User: How does this starting minibinder sit on its target, 2-dehydro-3-deoxygalactonokinase from Hyphomicrobiales?

Binder: SKEALEDAVYDIQDELYEEGGHSEEDMEKLQELHARLGKAESEEELREILKELKEVVKRSGKAAAEFLIYNASQ

Target: MPKPLIALDWGTTRARAFLIGEDGSVMDRRIADQGIQSVPAGGFPAAFEGIAGDFRRKRPDAAIVLAGMVGSRNGWVEAPYVACPALPEALAAAGIAVTLEDGTGATVLPGLSWDDGAFDVMRGEETLIVGLGLDDGIACLPGTHSKWAEVRAGRITRFASFMTGEIYGLLRQHSILARLAEEPSGDDASTGAARGSAAAARPAGLLNAAFAARTEVLAGRMKGGAVGPYLSALLVGQEIAGAQALFGRPVTVDLVADGALAASYRAAFEAAGLPFRITTPEDAFIAGVKRLAARLLA

Folding the sequences together gives this model.
């Protein structure tokens, strides 16, 4: 890059800040508790200085890029949604300028929208998808509402959201399974997950398979401690099946995850026989802002 | 594990703020747990924080947060 980059992933309750050199290396990084929720009206320039002011002292020539909820209605400025199909160039071009306390400009990146008769949006995840650098492929971004995106000829062509984590919680806390479910012990995690993955592959579907968790416990074939792992594996397996129905079966899925969430999805991809590779959300973000900043500075 | 819990607390706070309808008491408890987590030095402290976090999530009624807690406790 012709100059260094200060990039913020600025979410609701935290900001992650990176100082990236001209050679693309991360020179410094930080997590700050100043998510957009804690910033008073008009307070975003001061909040930025509190988070990354010392990065600016180190590299005063750095370009500044802000991504995520900072571009929401409740953020620094409401950035647009770019409609799919979208090239990275279109995302960069739709960025909204904001001004720091000293008059220096920064760019707030847009979100992404898709409308196929059912309207959907994302804000932040599009930067991670750009970071994968795909020409053609399918990306999976797990969460409480998981995102799956298709890339063709370098364009994000469409995406879909899955309520996987939310449905997990509804079944775990608010269904007939709640009283049966216990804390996992012994081999509950592995036996539950194996049963849940098998159930996800059966054609009767989720409504049948979720009820089977109850009957398997009553029959003594599964312990209450296996119910959580069963439900998690079942729902992730159903998410994968739904994504395959929408996007087809790719040669390899690009999974953007780390930690225990990556472990859960790895197991589910393996059970489905679906090849995948993992990129951490941090690595995807860094790569994404580098690609988008290159377009902004061109 | 400490980093996983820190991520989970942030993500749970995000869910409660974004959905709305949360109690101020629950948000104050989450902030307290976050501060204790930053100072935690033992597995016993982390287990107690996780126990209290599970209770906040359960009484909040915010289903999506259960998935976050489940994964963080694995």
């Amino acid at each position: 890059m012709p100059k260094p980059l200060i990039a913020l992933d600025w979410g609701t309750t935290r900001a992650r800040a990176f100082l990236i050199g001209e050679d693309g290396s991360v020179m410094d990084r930080r997590i700050a508790d100043q998510g957009i929720q804690s910033v008073p009206a008009g307070g975003f320039p001061a909040a930025f200085e509190g988070i990354a002011g010392d990065f600016r002292r180190k590299r005063p020539d750095a370009a500044i890029v802000l991504a995520g909820m900072v571009g929401s209605r409740n953020g620094w400025v409401e950035a647009p949604y770019v409609a799919c199909p979208a090239l990275p160039e279109a995302l960069a071009a739709a960025g909204i300028a904001v001004t720091l306390e000293d008059g220096t400009g920064a760019t707030v990146l847009p979100g992404l929208s898709w409308d196929d008769g059912a309207f959907d949006v994302m804000r932040g995840e599009e930067t991670l998808i750009v970071g994968l650098g795909l020409d053609d492929g399918i990306a999976c971004l797990p969460g409480t509402h998981s995102k799956w995106a298709e890339v063709r000829a370098g364009r994000i062509t469409r995406f879909a959201s899955f309520m996987t984590g939310e449905i997990y919680g509804l079944l775990r806390q608010h269904s007939i399974l709640a009283r049966l479910a216990e804390e996992p012990s012994g081999d509950d995690a592995s036996t539950g997950a194996a049963r849940g993955s098998a159930a996800a592959a059966r054609p009767a579907g989720l409504l049948n398979a979720a009820f089977a968790a109850r009957t398997e416990v009553l029959a003594g074939r599964m312990k209450g401690g296996a119910v959580g792992p069963y439900l998690s594996a079942l729902l992730v397996g159903q998410e994968i099946a739904g994504a395959q129905a929408l996007f087809g079966r790719p040669v390899t899925v690009d999974l953007v995850a780390d930690g225990a969430l990556a472990a859960s999805y790895r197991a589910a991809f393996e059970a489905a026989g679906l090849p995948f590779r993992i990129t951490t959300p941090e690595d995807a973000f860094i790569a994404g802002v580098k690609r988008l900043a290159a377009r902004l500075l061109a | 594990s400490k980093e996983a819990l820190e991520d989970a607390v942030y993500d749970i706070q995000d869910e409660l703020y974004e959905e709305g309808g949360h109690s101020e008491e629950d948000m104050e408890k989450l902030q307290e747990l976050h501060a204790r987590l930053g100072k935690a030095e033992s597995e016993e402290e982390l287990r107690e924080i996780l126990k209290e976090l599970k209770e906040v999530v359960k009484r909040s009624g915010k289903a999506a947060a259960e998935f976050l807690i489940y994964n963080a406790s694995q």

Advisor: It leans mainly on two helices. In helix 1, Asp7 and Asp11 form salt bridges with target Arg14, while Tyr10, Asp14 and Tyr17 gather around target Thr13. In helix 4, Phe67 and Tyr70 lie against target Tyr168 and its surroundings. All structures and binding effects described here are computed predictions, not measurements.

User: What happens on mutating binder tyrosine 10 to glutamine and alanine 64 to tryptophan?

Advisor: The pair is predicted to be very harmful. No reliable pose emerges, so contacts cannot explain why. Glutamine may miss the ring's packing against target Arg14 and Ile31, or tryptophan may crowd the loop before helix 4.

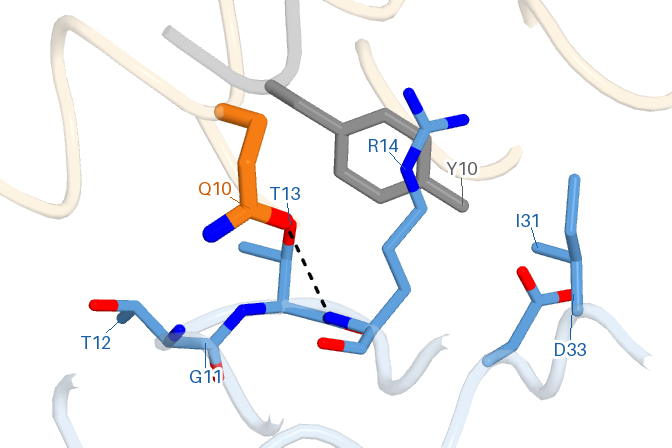
Tyrosine 10 to glutamine, with the old side chain gray, the new one orange, and target residues including Thr13, Arg14 and Ile31 blue. Here and below, any dashes link polar atoms that lie close in one sampled model; only those that persist from model to model count as bonds in the text.

User: What about alanine 64 to threonine with phenylalanine 67 to tryptophan?

Advisor: This design is predicted to be harmless but no better, so the start remains the parent sequence. Thr64 keeps alanine's neighbours. Trp67 reaches target Ser232 and Val236 but leaves Gly143, and binder Asn71 loses its hydrogen bond to target Ser264. Gains and losses may cancel.

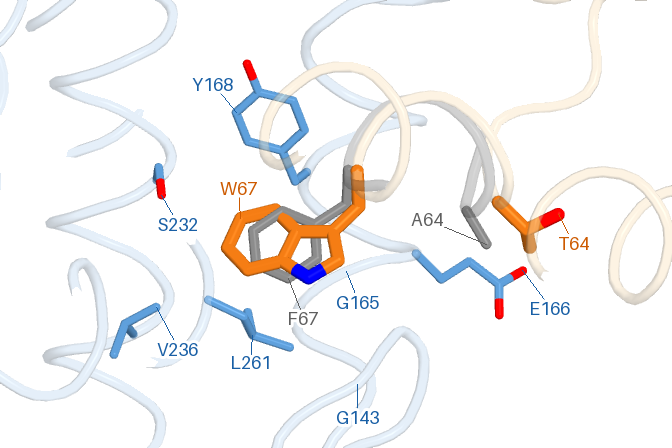
Phenylalanine 67 to tryptophan and alanine 64 to threonine, near target Glu166, Tyr168 and Val236.

User: And glutamine 13 to phenylalanine with phenylalanine 67 to tryptophan?

Advisor: It outperforms the start by a wide margin in silico and becomes the parent sequence. Trp67 now keeps all of phenylalanine's contacts, adds target Thr164, Val236 and Tyr265, and hydrogen-bonds to Ser232. The larger ring, with its NH donor, plausibly fills this pocket better. In helix 1, Phe13 rests on target Thr13 as glutamine did, and binder His34 joins it there. Since Trp67 brings no gain alongside Thr64, the credit belongs to the pair.

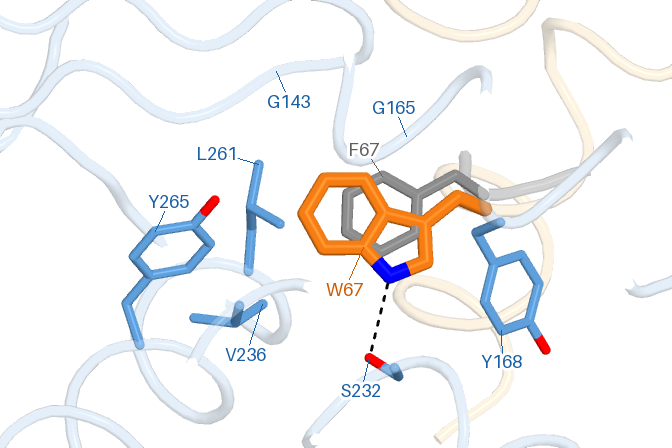
Phenylalanine 67 to tryptophan among target Tyr168, Ser232, Val236 and Tyr265.

User: How does tyrosine 10 to glutamine fare with leucine 46 to isoleucine?

Advisor: It underperforms badly in silico, with no dependable pose. Leu46, in helix 3, has no lasting target contact. Suspicion falls on losing Tyr10's packing and its hydrogen bond to target Asp33, although isoleucine could also disturb the binder's fold.

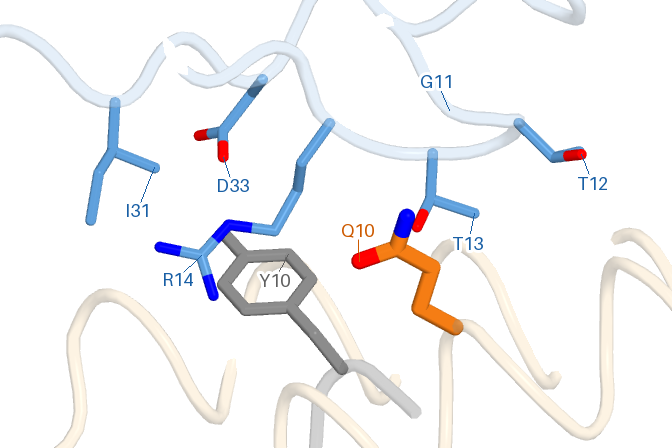
Tyrosine 10 to glutamine beside target Arg14, Ile31 and Asp33.

User: What of tyrosine 17 to leucine and tyrosine 70 to isoleucine?

Advisor: Together they are predicted to be harmful. Leu17 still meets target Thr13 and Gln37, but Ile70 touches only target Tyr168, giving up Gly228, Pro229 and Ser232. The shorter, branched side chain probably cannot span that surface. Binder Glu18 also loses its hydrogen bond to target Thr12.

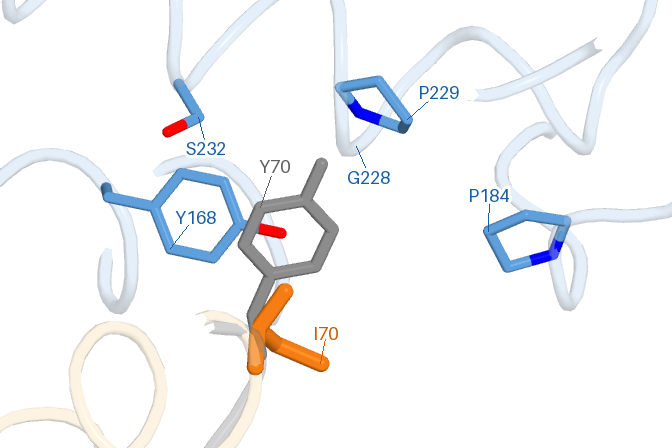
Tyrosine 70 to isoleucine near target Tyr168, Gly228 and Pro229.

User: And tyrosine 10 to glutamate with lysine 54 to alanine?

Advisor: The predicted harm is large. Glu10 keeps target Arg14 but loses Ile31 and Asp33, whose negative charge may repel it. In helix 3, Ala54 gives up lysine's salt bridge to target Glu183. Either loss could matter.

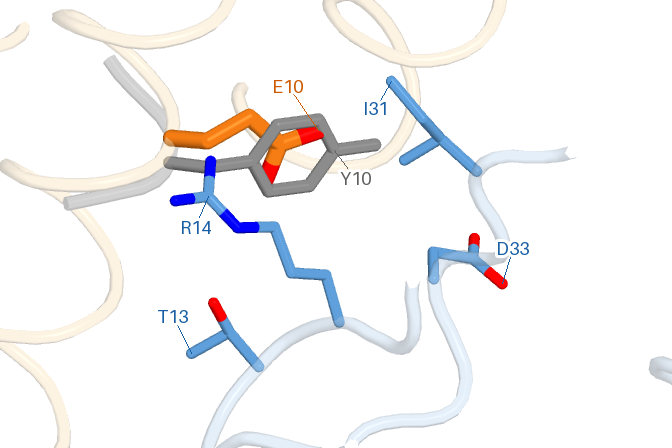
Tyrosine 10 to glutamate beside target Arg14, Ile31 and Asp33.

User: Suppose tyrosine 10 to glutamate comes with tyrosine 70 to isoleucine?

Advisor: That design severely underperforms the parent sequence in silico. Its placement is too uncertain to read contacts from, though removing an aromatic ring from each main helix may loosen both patches.

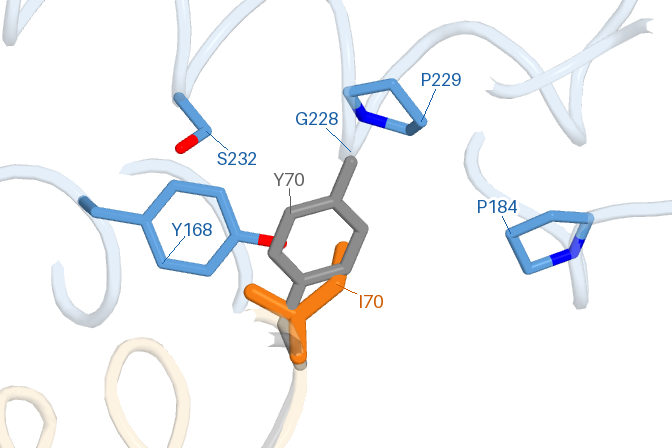
Tyrosine 70 to isoleucine, with target Tyr168, Pro229 and Ser232.

User: What do histidine 34 to glutamine and asparagine 71 to aspartate do?

Advisor: They are predicted to be harmless, without improving anything. In helix 2, Gln34 preserves histidine's hydrogen bond to the backbone of target Thr13. In helix 4, Asp71 adds one to the backbone of target Leu261, but binder Asp11 loses its salt bridge. Neither mutation is kept.

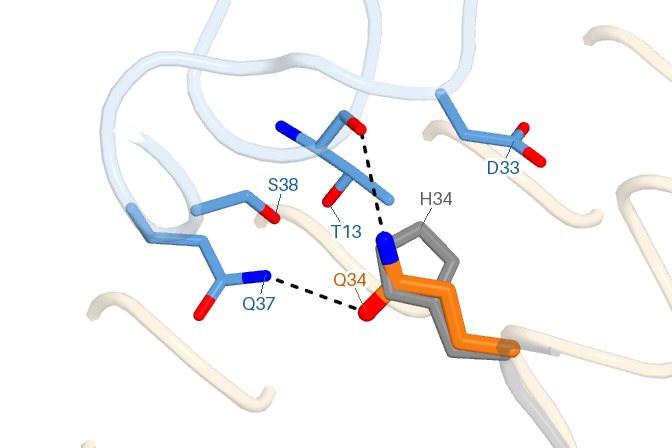
Histidine 34 to glutamine near target Thr13 and Asp33.

User: How about returning tryptophan 67 to phenylalanine, with tyrosine 70 to isoleucine?

Advisor: This underperforms in silico. Phe67 cannot hydrogen-bond to target Ser232 and loses Thr164 and Tyr265, while Ile70 lets go of target Pro229 and Ser232. Both smaller side chains seem to underfill the site, but Ile70 also appears in other weaker designs, so the reversal's own cost is unclear.

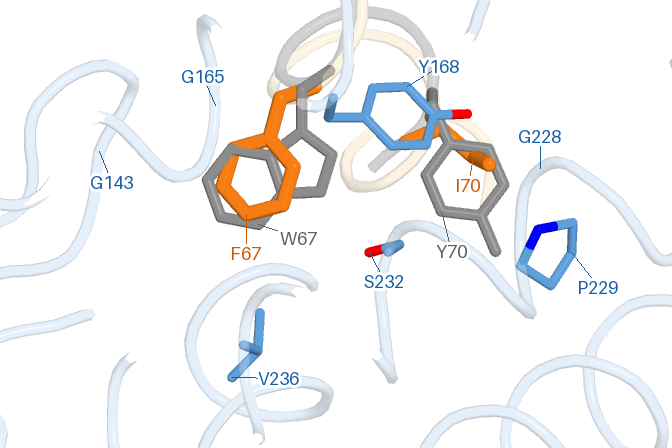
Tryptophan 67 to phenylalanine and tyrosine 70 to isoleucine, around target Tyr168, Pro229 and Ser232.

User: And alanine 63 to serine with asparagine 71 to leucine?

Advisor: The combination is predicted to be helpful and becomes the parent sequence. Ser63, in the loop, touches target Gly169, Leu170 and Gln173 just as alanine did. Leu71 drops the hydrogen bond to target Ser264 but stays against Leu261. A nonpolar partner may suit that leucine better, though no new contact explains the gain and neither mutation is tested alone.

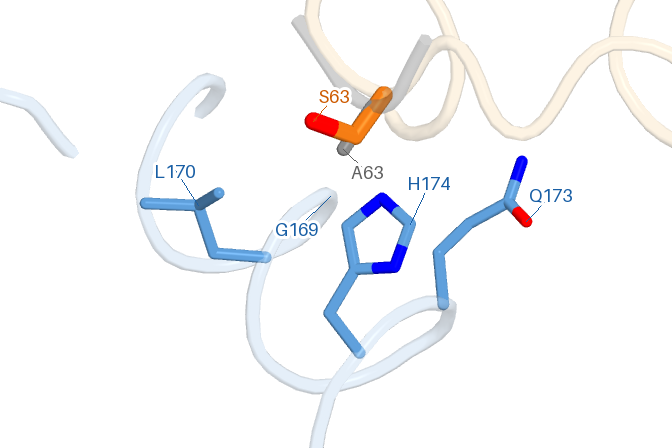
Alanine 63 to serine beside target Gly169, Leu170 and Gln173.

User: What follows from valine 57 to threonine and leucine 68 to tyrosine?

Advisor: The predicted effect is neutral, so the parent sequence stays. Both original residues only graze the target. Thr57 gains a backbone hydrogen bond with target Gln173 and Tyr68 reaches target Gly143, perhaps offset by binder Glu66 losing its own bond to that glutamine.

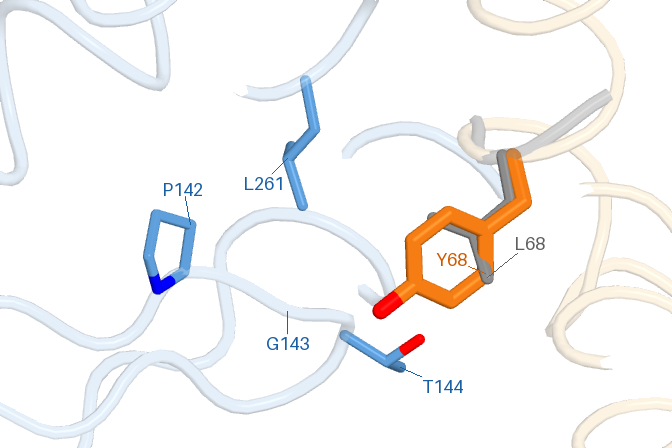
Leucine 68 to tyrosine near target Gly143 and Thr144.

User: What about aspartate 7 to tryptophan and tyrosine 10 to serine?

Advisor: This pair is predicted to be harmless, though it is not carried forward. Ser10 hardly reaches the target. Trp7 trades aspartate's salt bridges for packing against target Arg16, Pro281 and Glu282, and removes a negative charge near Asp258. Binder Glu6 also pairs with target Arg14. These changes may compensate, so Tyr10 is not indispensable in every setting.

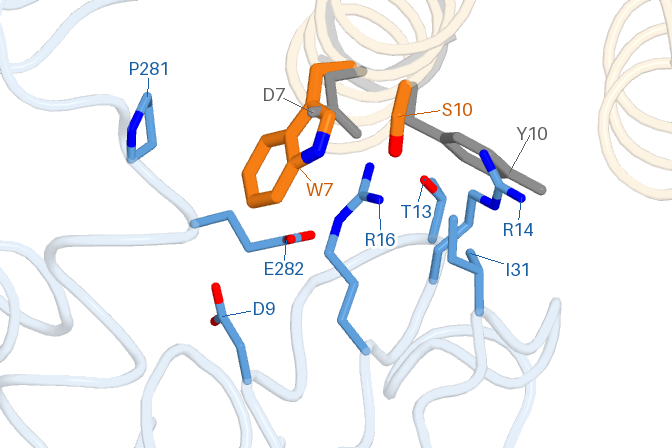
Aspartate 7 to tryptophan and tyrosine 10 to serine, near target Arg14, Arg16 and Pro281.

User: And histidine 34 to glutamine with valine 57 to alanine?

Advisor: In silico it roughly matches the parent sequence, which is retained. Gln34 hydrogen-bonds to the backbones of target Thr13 and Asp33, while Ala57 stays as peripheral as valine. Binder Asp7 and Asp11 each lose a salt bridge, possibly cancelling any gain.

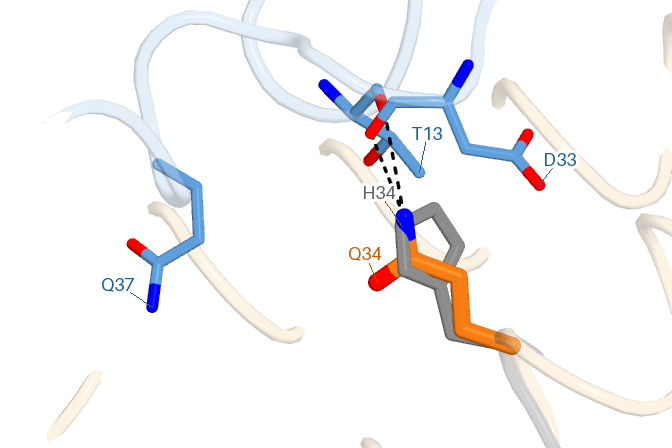
Histidine 34 to glutamine beside target Thr13, Asp33 and Gln37.

User: How do alanine 64 to valine and glutamate 66 to leucine fare?

Advisor: Predictions find them harmless but no improvement. Val64 reaches target Glu166. Leu66 loses target Tyr168 and the hydrogen bond to Gln173, yet still lies along Gly169, Arg172 and Gln173, suggesting that packing can suffice here.

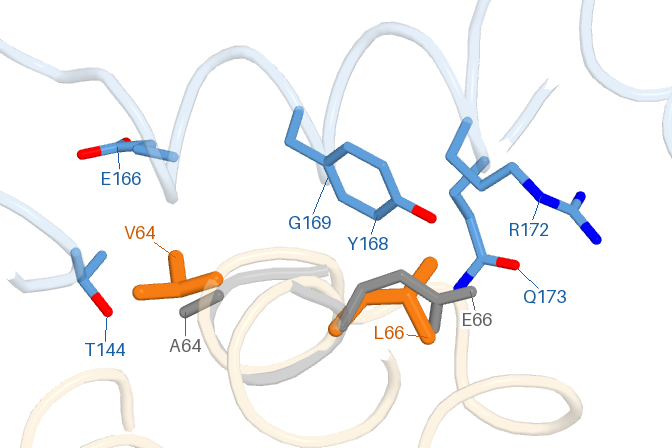
Glutamate 66 to leucine and alanine 64 to valine, near target Glu166, Arg172 and Gln173.

User: And tyrosine 70 to methionine with alanine 72 to phenylalanine?

Advisor: The design comes out about level in silico and is not adopted. Met70 retains only target Tyr168, while Phe72 spreads over target Gly259, Ala260 and Leu261, a patch alanine merely brushed. The new ring may make up for the lost one.

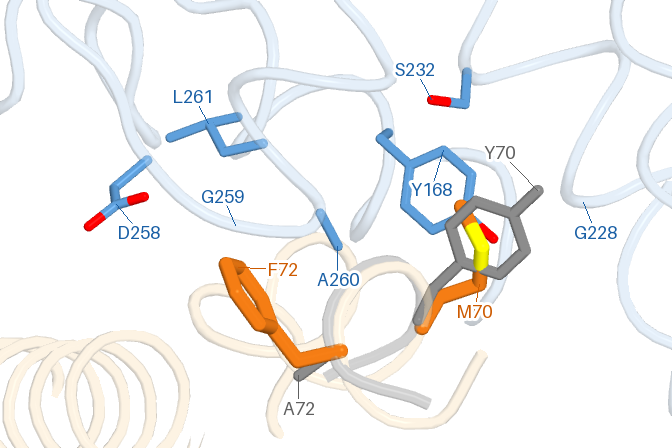
Tyrosine 70 to methionine and alanine 72 to phenylalanine, near target Tyr168, Ala260 and Leu261.

User: Which design is best overall?

Advisor: The one combining glutamine 13 to phenylalanine, alanine 63 to serine, phenylalanine 67 to tryptophan and asparagine 71 to leucine. It far outperforms the start in silico, with a confidently predicted interface.

Its sequence: SKEALEDAVYDIFDELYEEGGHSEEDMEKLQELHARLGKAESEEELREILKELKEVVKRSGKSAAEWLIYLASQ

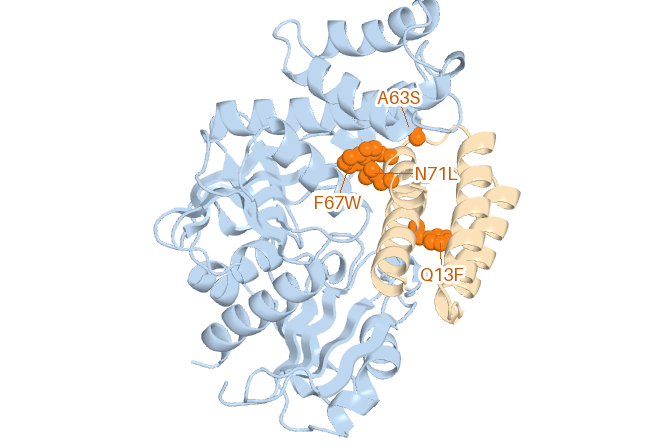
The final complex, with the target pale blue, the binder pale orange and the mutated side chains as orange spheres.

User: What does this target want from a binder?

Advisor: The predictions favor aromatic packing at two patches. In helix 4, they favor Trp67 in the pocket by target Tyr168 and Ser232, Tyr70 reaching target Pro229, and nonpolar Leu71 together with the loop's small Ser63. In helix 1, they favor Tyr10 against target Arg14 and Ile31, and Phe13 when accompanied by Trp67, amid acidic residues that meet the target's arginines and threonines. Binder position 34 accepts histidine or glutamine for hydrogen bonding, and positions 57 and 64 tolerate modest side chains.

They argue against glutamine or glutamate at position 10 and isoleucine at 70, although each appears only in paired mutations. Designs lacking either tyrosine hold level only when a new aromatic residue finds contacts nearby.